Nanobody variants against a Shewanella anti-sigma factor antagonist

Target, an anti-sigma factor antagonist from Shewanella (possibly a single domain of it): MKMTQNKFSNPQTATTSLVIMPKAMMLANTATLRGAVLKLMNKGINRLVVDLHQVEFIDSSGLSVLISALKRAQQSQGEVVLLNPSNNVRALIELTQLHQIFPIYEDKEAAVEYVNEQARLAFAAEDAQLAH

Starting nanobody (VHH): QVQLVESGGGLVQAEGSLRLSCLVSGDYFRGAHMGWYRQAPGKQREFVARIYIFAGEEYADSVRGRFTISKDNSKKTLYLQMGSLQPEDTAVYYCRLPGSGPYWGQGTQVTVSS

Predicted starting complex, target first:
Amino acid sequence: MKMTQNKFSNPQTATTSLVIMPKAMMLANTATLRGAVLKLMNKGINRLVVDLHQVEFIDSSGLSVLISALKRAQQSQGEVVLLNPSNNVRALIELTQLHQIFPIYEDKEAAVEYVNEQARLAFAAEDAQLAH
Amino acid sequence: QVQLVESGGGLVQAEGSLRLSCLVSGDYFRGAHMGWYRQAPGKQREFVARIYIFAGEEYADSVRGRFTISKDNSKKTLYLQMGSLQPEDTAVYYCRLPGSGPYWGQGTQVTVSS
């Protein structure tokens, strides 16, 4: 799993991250993946782009990592979006109805711009509160 | 790709009420959260209200207690019930879902006269 914040160079987007998932998200490694994602989010990240382009194998335990990330994100008024699942991974997401709560992007720039805009909107609202 | 149609705006006197609707077209109802935003002339777009699948509802301080966000999953429609409207609520109102992209639609104009 690879993480980056280097696309988020200002305070208005500092709470966003791109996370690249490994080739497998299966029972054997999902506890490790979940721990890594939650640790990242406990450091102040509440908006994730989860890049699935390398994921070839995913089971229900792997899908549960995505749910855990979303629940944690919403506790901090954040969100999770998915990027570039393979056809097989997308089919499982749709079979389980998770496409109805996770938007799926096929364009990395669109996904990143979406979460950055949401972060800017959230930062602007908080900045207005502090000015009073 | 998500298609959203905002409606329900109009001209209303101060202290009046309006209900805005956001119809999500087709089978697209993609929302861990759904939200309303607004933009007054010459100002930046600002957050108004959001409803979460796991964390309830969130409101901007300026509208808390006056506005109520809700949704009807069977009609694929998001609502904003606006009460005790004031002239400073005058703006174009937009709805958003995760995955609607970086572009904003036409919105619906709300004008509150004193």

The site on the target is mostly helical. It includes a largely nonpolar patch around L70, K71 and I101, a polar stretch at Q74, Q77 and E79, a loop carrying P103 and Y105, and helical residues from Y114 to Q129. The nanobody meets it with all three CDRs and part of its framework. Both chains are numbered sequentially, without an antibody numbering scheme.

Every structure and outcome here is a computational prediction, and nothing has been measured in an assay. Each variant is made from, and compared with, the best design so far, called the baseline.

Variant 1 carries Y52N in CDR2, and predicted affinity decreases. The tyrosine lies against target Q74 and Q77 and hydrogen bonds to the backbone of Q77. With asparagine, the nanobody cannot be placed reliably on the target. A short amide probably cannot cover the surface that the ring covers. The starting design remains the baseline.

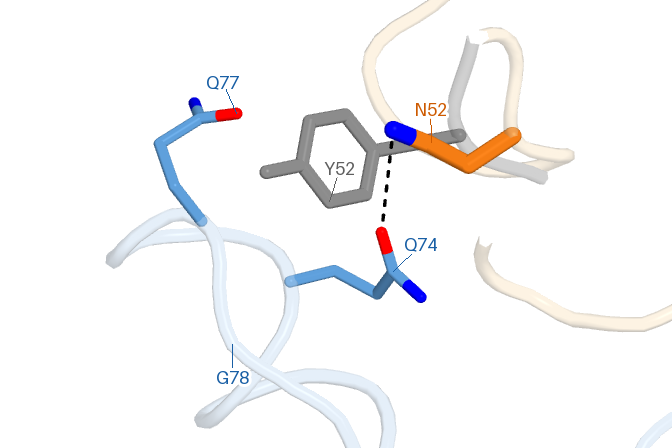
Y52N beside target Q74, Q77 and G78, with the old side chain in gray, the new one in orange and target residues in blue. Each close-up shows one of several predicted models, with close polar atoms joined by dashes; only those that persist from model to model count as bonds in the text.

Variant 2 pairs G31A in CDR1 with G99S in CDR3 and comes out ahead in the prediction. The glycines make backbone hydrogen bonds, G31 to target Q100 and G99 to target Y105. In their place, A31 only grazes target Q100 and I101, and S99 brushes target P103, so the contacts do not explain the gain. Replacing glycine may stiffen the loops, but neither mutation is tested alone. Both enter the baseline.

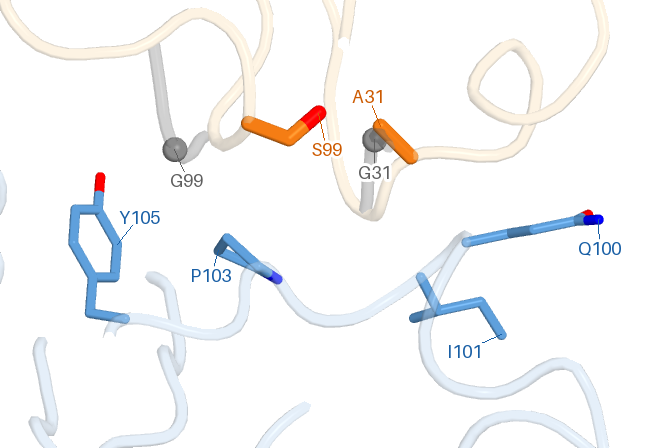
G31A and G99S with target Q100, I101, P103 and Y105.

With F54E, P98F and S99V in variant 3, predicted affinity decreases sharply. In the baseline, F54 of CDR2 rests against target L70, K71 and Q74, while P98 of CDR3 sits on target P103 and Y114, with S99 at the edge of P103. The variant has no dependable pose. Putting a carboxylate on a largely nonpolar patch is a plausible cost, though the bulkier CDR3 residues could also be responsible.

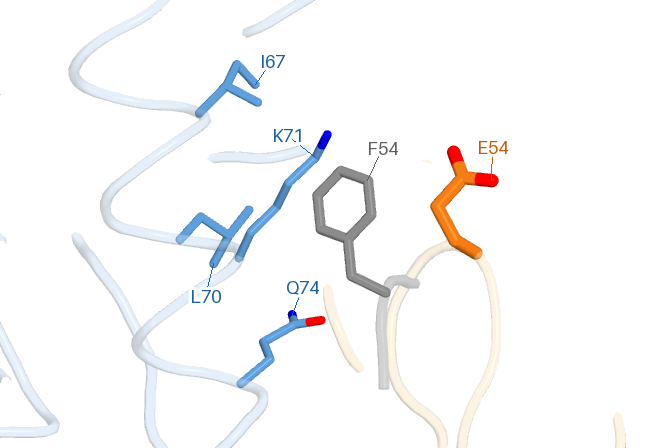
F54E laid onto the earlier design's pose, near target I67, L70, K71 and Q74.

Variant 4, with A31L, F54R and S99K, comes out far behind in the prediction. Two small residues that lightly touch the target become long ones, and the ring next to target K71 becomes a positive charge. The model settles on no clear arrangement, so crowding and charge repulsion are only possible explanations. The baseline stays at variant 2.

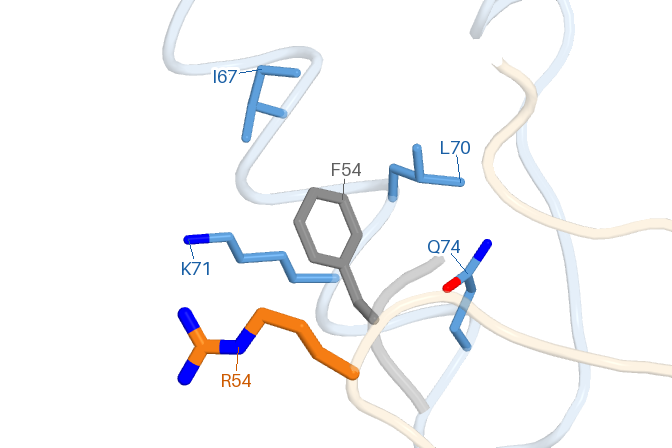
F54R laid onto the earlier design's pose, near target I67, L70, K71 and Q74.

Variant 5 combines F54L and E58H, both in CDR2, and predicted affinity decreases. L54 still contacts target L70 and K71 and keeps the backbone hydrogen bond to Q74, but no longer packs against that glutamine. H58 leans on target Q77 as E58 does. The lost packing suggests that leucine fills the patch less fully than phenylalanine, although an effect of the histidine cannot be excluded.

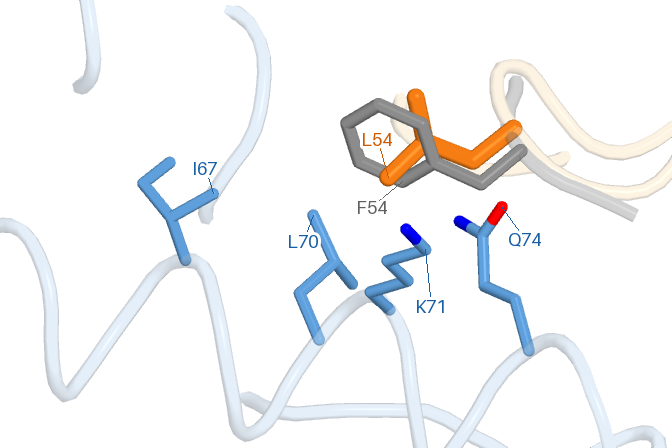
F54L with target I67, L70, K71 and Q74.

For variant 6, the single CDR1 mutation H33W, predicted affinity increases. H33 hydrogen bonds to target E79 and Y114 and packs against E79. W33 keeps both interactions with E79, while the bond to Y114 is absent from this model, as is a salt bridge from nanobody R96 to target E117. The contacts alone do not account for the gain. The indole may help by offering more surface while retaining an NH donor for the carboxylate. H33W is carried forward.

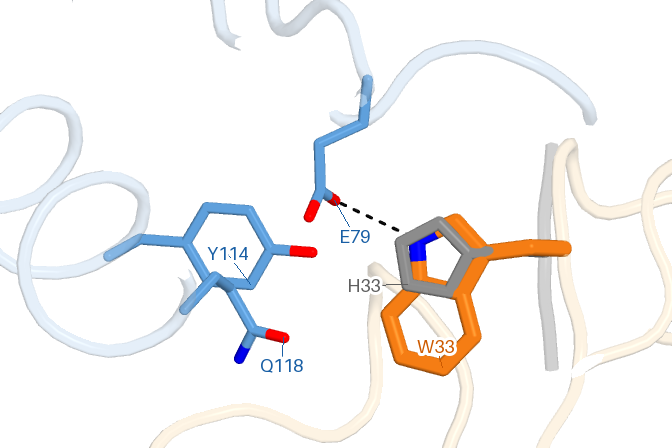
H33W with target E79, Y114 and Q118.

Variant 7 brings R30N, Y52F and E58Q together and comes out ahead in the prediction. N30 in CDR1 keeps the arginine's hydrogen bond to target Q100 without its packing. F52 still covers target Q74 and Q77 but gives up the bond to the Q77 backbone, which nanobody R50 now supplies. Q58 adds a hydrogen bond to target Q77, and nanobody W33 stops packing against target E79. The hydroxyl at position 52 appears dispensable here, though the gain cannot be assigned to any one mutation. All three join the baseline.

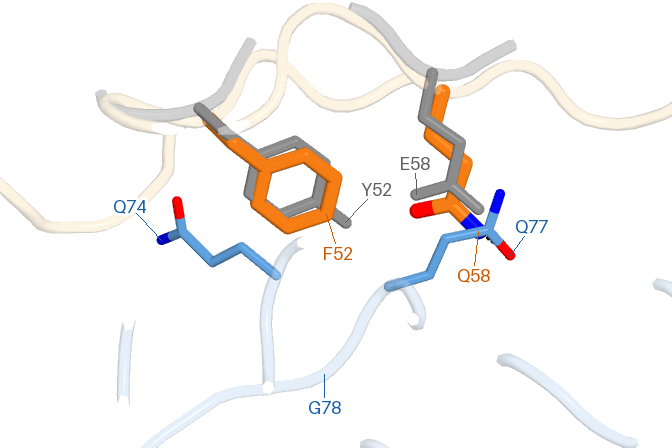
Y52F and E58Q with target Q74, Q77 and G78.

I53L in CDR2, variant 8, leaves predicted affinity about the same. Either side chain rests on target I101. L53 gains a backbone hydrogen bond to target Q74, while nanobody N30 loses its bond to target Q100 and F54 its packing against target Q74. The two similar hydrophobic residues seem interchangeable, and the baseline keeps I53.

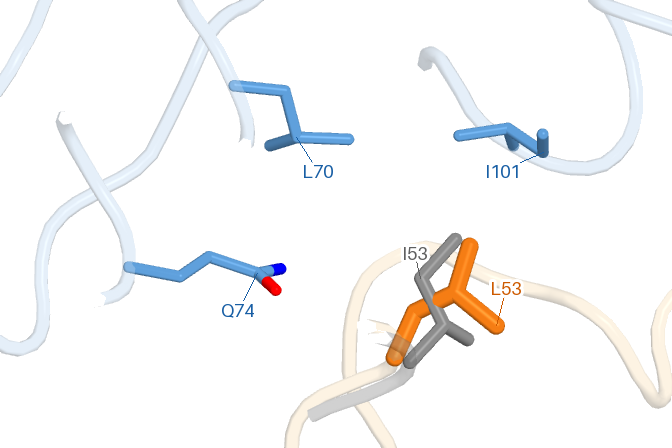
I53L with target L70, Q74 and I101.

Variant 9 has A32L alone, and predicted affinity decreases greatly. This CDR1 alanine tucks against target L70 and I101, and its backbone hydrogen bonds to target Q74 and the backbone of I101. No trustworthy pose emerges with leucine. Where the main chains approach so closely, there is probably room for a methyl group and little more.

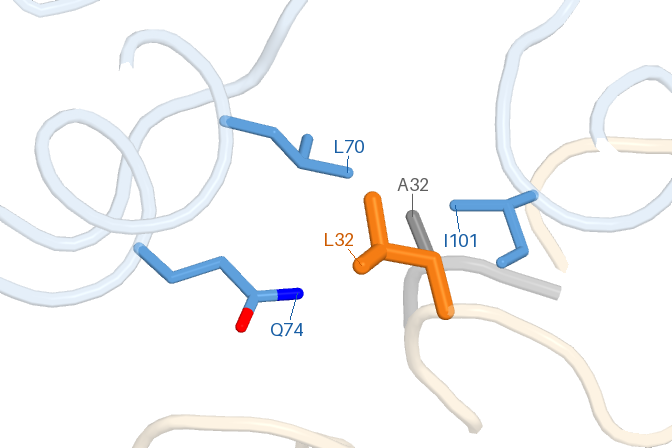
A32L with target L70, Q74 and I101.

N30Y, R50T and I53Q put variant 10 far behind in the prediction. Y30 and T50 make no consistent contact with the target, so the bonds from these positions to target Q100 and the Q77 backbone disappear. Q53 makes a backbone hydrogen bond to target Q74 but lacks the isoleucine's nonpolar contact with target I101. Nanobody Q58 also loses its bond to target Q77. Removing R50 ends a close approach to the like-charged target R47, but any relief is apparently outweighed.

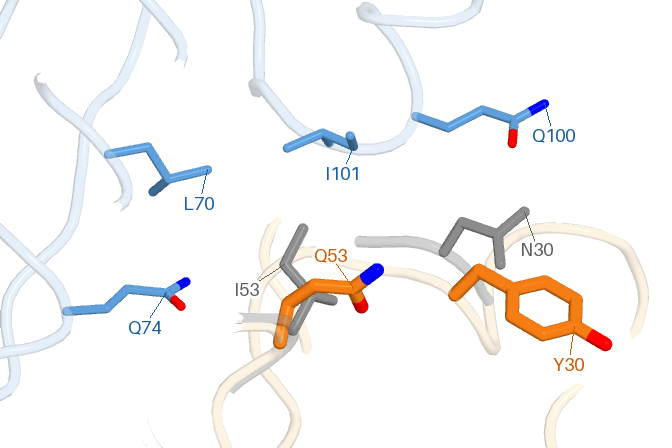
I53Q and N30Y with target L70, Q74, Q100 and I101.

In variant 11, F52Y and F54W, predicted affinity decreases. Y52 regains the hydrogen bond to the backbone of target Q77, and nanobody R50 switches from there to target Q118. W54 touches target I67, L70 and K71 as F54 does, but trades packing against Q74 for I101. The backbone bond between nanobody A32 and target I101 is lost. The larger ring may shift the neighbouring loop, although the two mutations are not separated.

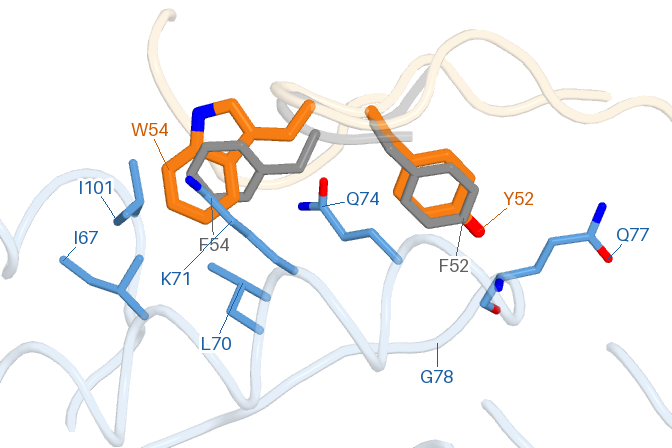
F54W and F52Y with target I67, L70, K71, Q74, Q77 and I101.

Variant 12 carries W33L, F54Y and P98T and falls far behind in the prediction. In the current baseline, W33 hydrogen bonds to target E79 and Y114 and lies against Q118, F54 fills the patch around target L70, and P98 meets target P103. The variant's placement is too uncertain to read contacts from. Leucine has no side-chain donor for E79, and the other two mutations bring hydroxyls to largely nonpolar contacts, so any of the three could contribute.

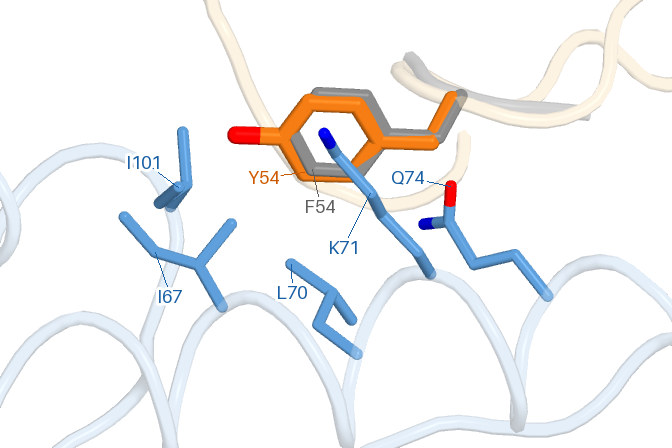
F54Y with target I67, L70, K71, Q74 and I101.

Variant 13, F52W with I53L, comes out about level in the prediction. W52 covers target Q74 and Q77 and extends to G78, and L53 behaves as in variant 8. Nanobody D27 gains a backbone hydrogen bond to target Q100, while N30 and R50 lose their bonds to the target. Since I53L alone makes little difference, position 52 seems to accept a larger ring without benefiting from it. Variant 7 remains the baseline.

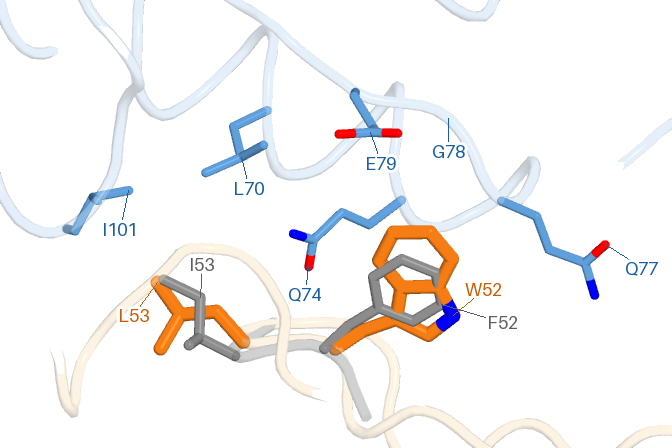
F52W and I53L with target L70, Q74, Q77, G78, E79 and I101.

With A31M, W33N and F54L, variant 14 shows a large decrease in predicted affinity. The nanobody adopts a different pose. M31 finds no stable partner, N33 contacts target Y105 and Y114 with no bond to E79, and L54 touches only target I101, leaving the helix from I67 to Q74. Shrinking two aromatic residues at once may remove what holds the original orientation, though the methionine could also play a part.

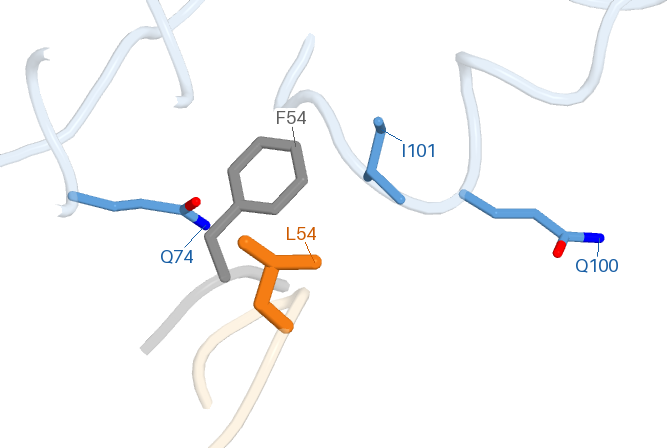
F54L with the old binder laid onto the new pose, near target Q74, Q100 and I101.

Variant 15 makes the single CDR3 mutation P98V, and predicted affinity increases. Valine sits on target P103 just as proline does, and the differences appear elsewhere. Nanobody Y28 gains packing against target H99 and Q100, and F54 reaches target I101. Meanwhile N30 loses its bond to target Q100, and A32 loses its contact with target L70 and its backbone bond to I101. Releasing the proline's backbone constraint may let the loops settle differently while preserving a compact nonpolar contact. P98V enters the baseline.

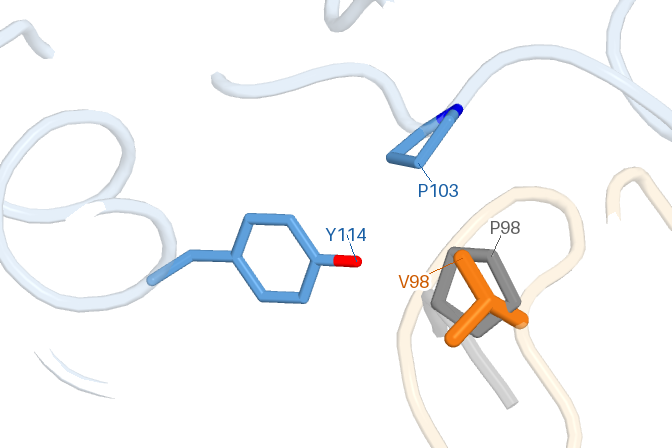
P98V with target P103 and Y114.

E57I in CDR2, variant 16, leaves predicted affinity essentially unchanged. Neither residue holds a contact with the target, which probably explains why so large a chemical change matters so little. Nanobody Y28 loses its packing against target H99, and the mutation is not kept.

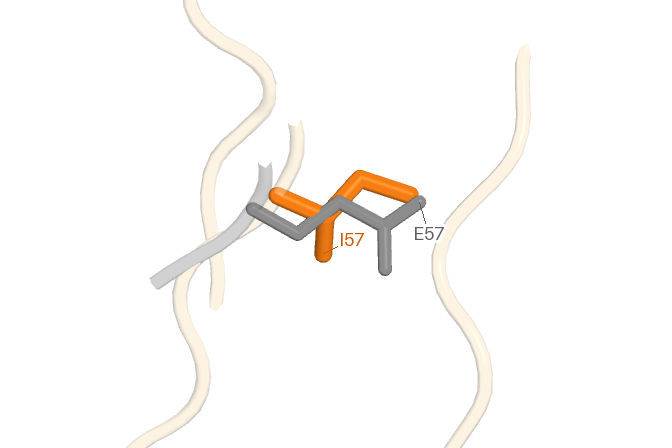
E57I, with no target residue close enough to be drawn.

The best design overall is variant 15, which carries R30N, G31A, H33W, Y52F, E58Q, P98V and G99S. It comes out far ahead of the starting nanobody in the prediction, and its interface is modelled with confidence.

Final sequence: QVQLVESGGGLVQAEGSLRLSCLVSGDYFNAAWMGWYRQAPGKQREFVARIFIFAGEQYADSVRGRFTISKDNSKKTLYLQMGSLQPEDTAVYYCRLVSSGPYWGQGTQVTVSS

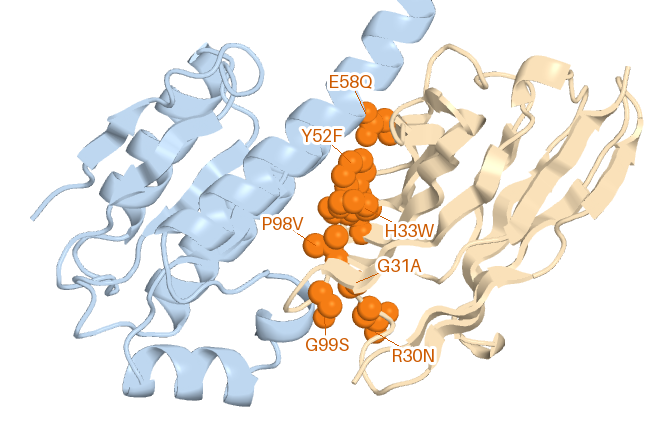
The final complex, with the target in pale blue, the binder in pale orange and the side chains that differ from the start as orange spheres.

Against this target, the predictions favor a close nonpolar fit on the patch formed by target I67, L70, K71 and I101. Nanobody F54 and A32 supply it, and both hydrogen bond to target Q74 through their backbones. Alanine is strongly preferred to leucine at 32. Every variant that replaces F54, whether with a charged, aliphatic or other aromatic residue, falls behind, although each also carries other mutations. At neighbouring position 53, isoleucine and leucine do about equally well.

Along the polar stretch, the predictions favor rings and hydrogen bond donors: tryptophan at 33 facing target E79, an aromatic residue at 52 across target Q74 and Q77, and R50 and Q58 bonding to target Q77. In CDR3 they favor valine over proline at 98, against target P103. Alanine at 31 and serine at 99 help as a pair, whereas larger residues there appear only in variants that fall far behind. The rest of the final interface includes nanobody Y28 and S100 on target H99, R96 paired with target E117, and framework Y37, R45 and W104 around target L121, none of them tested by mutation. The changes to avoid, as predicted, are added bulk at 32, loss of the ring at 52, and combinations that replace F54, shrink W33 or strip away the contacts at 30, 50 and 53.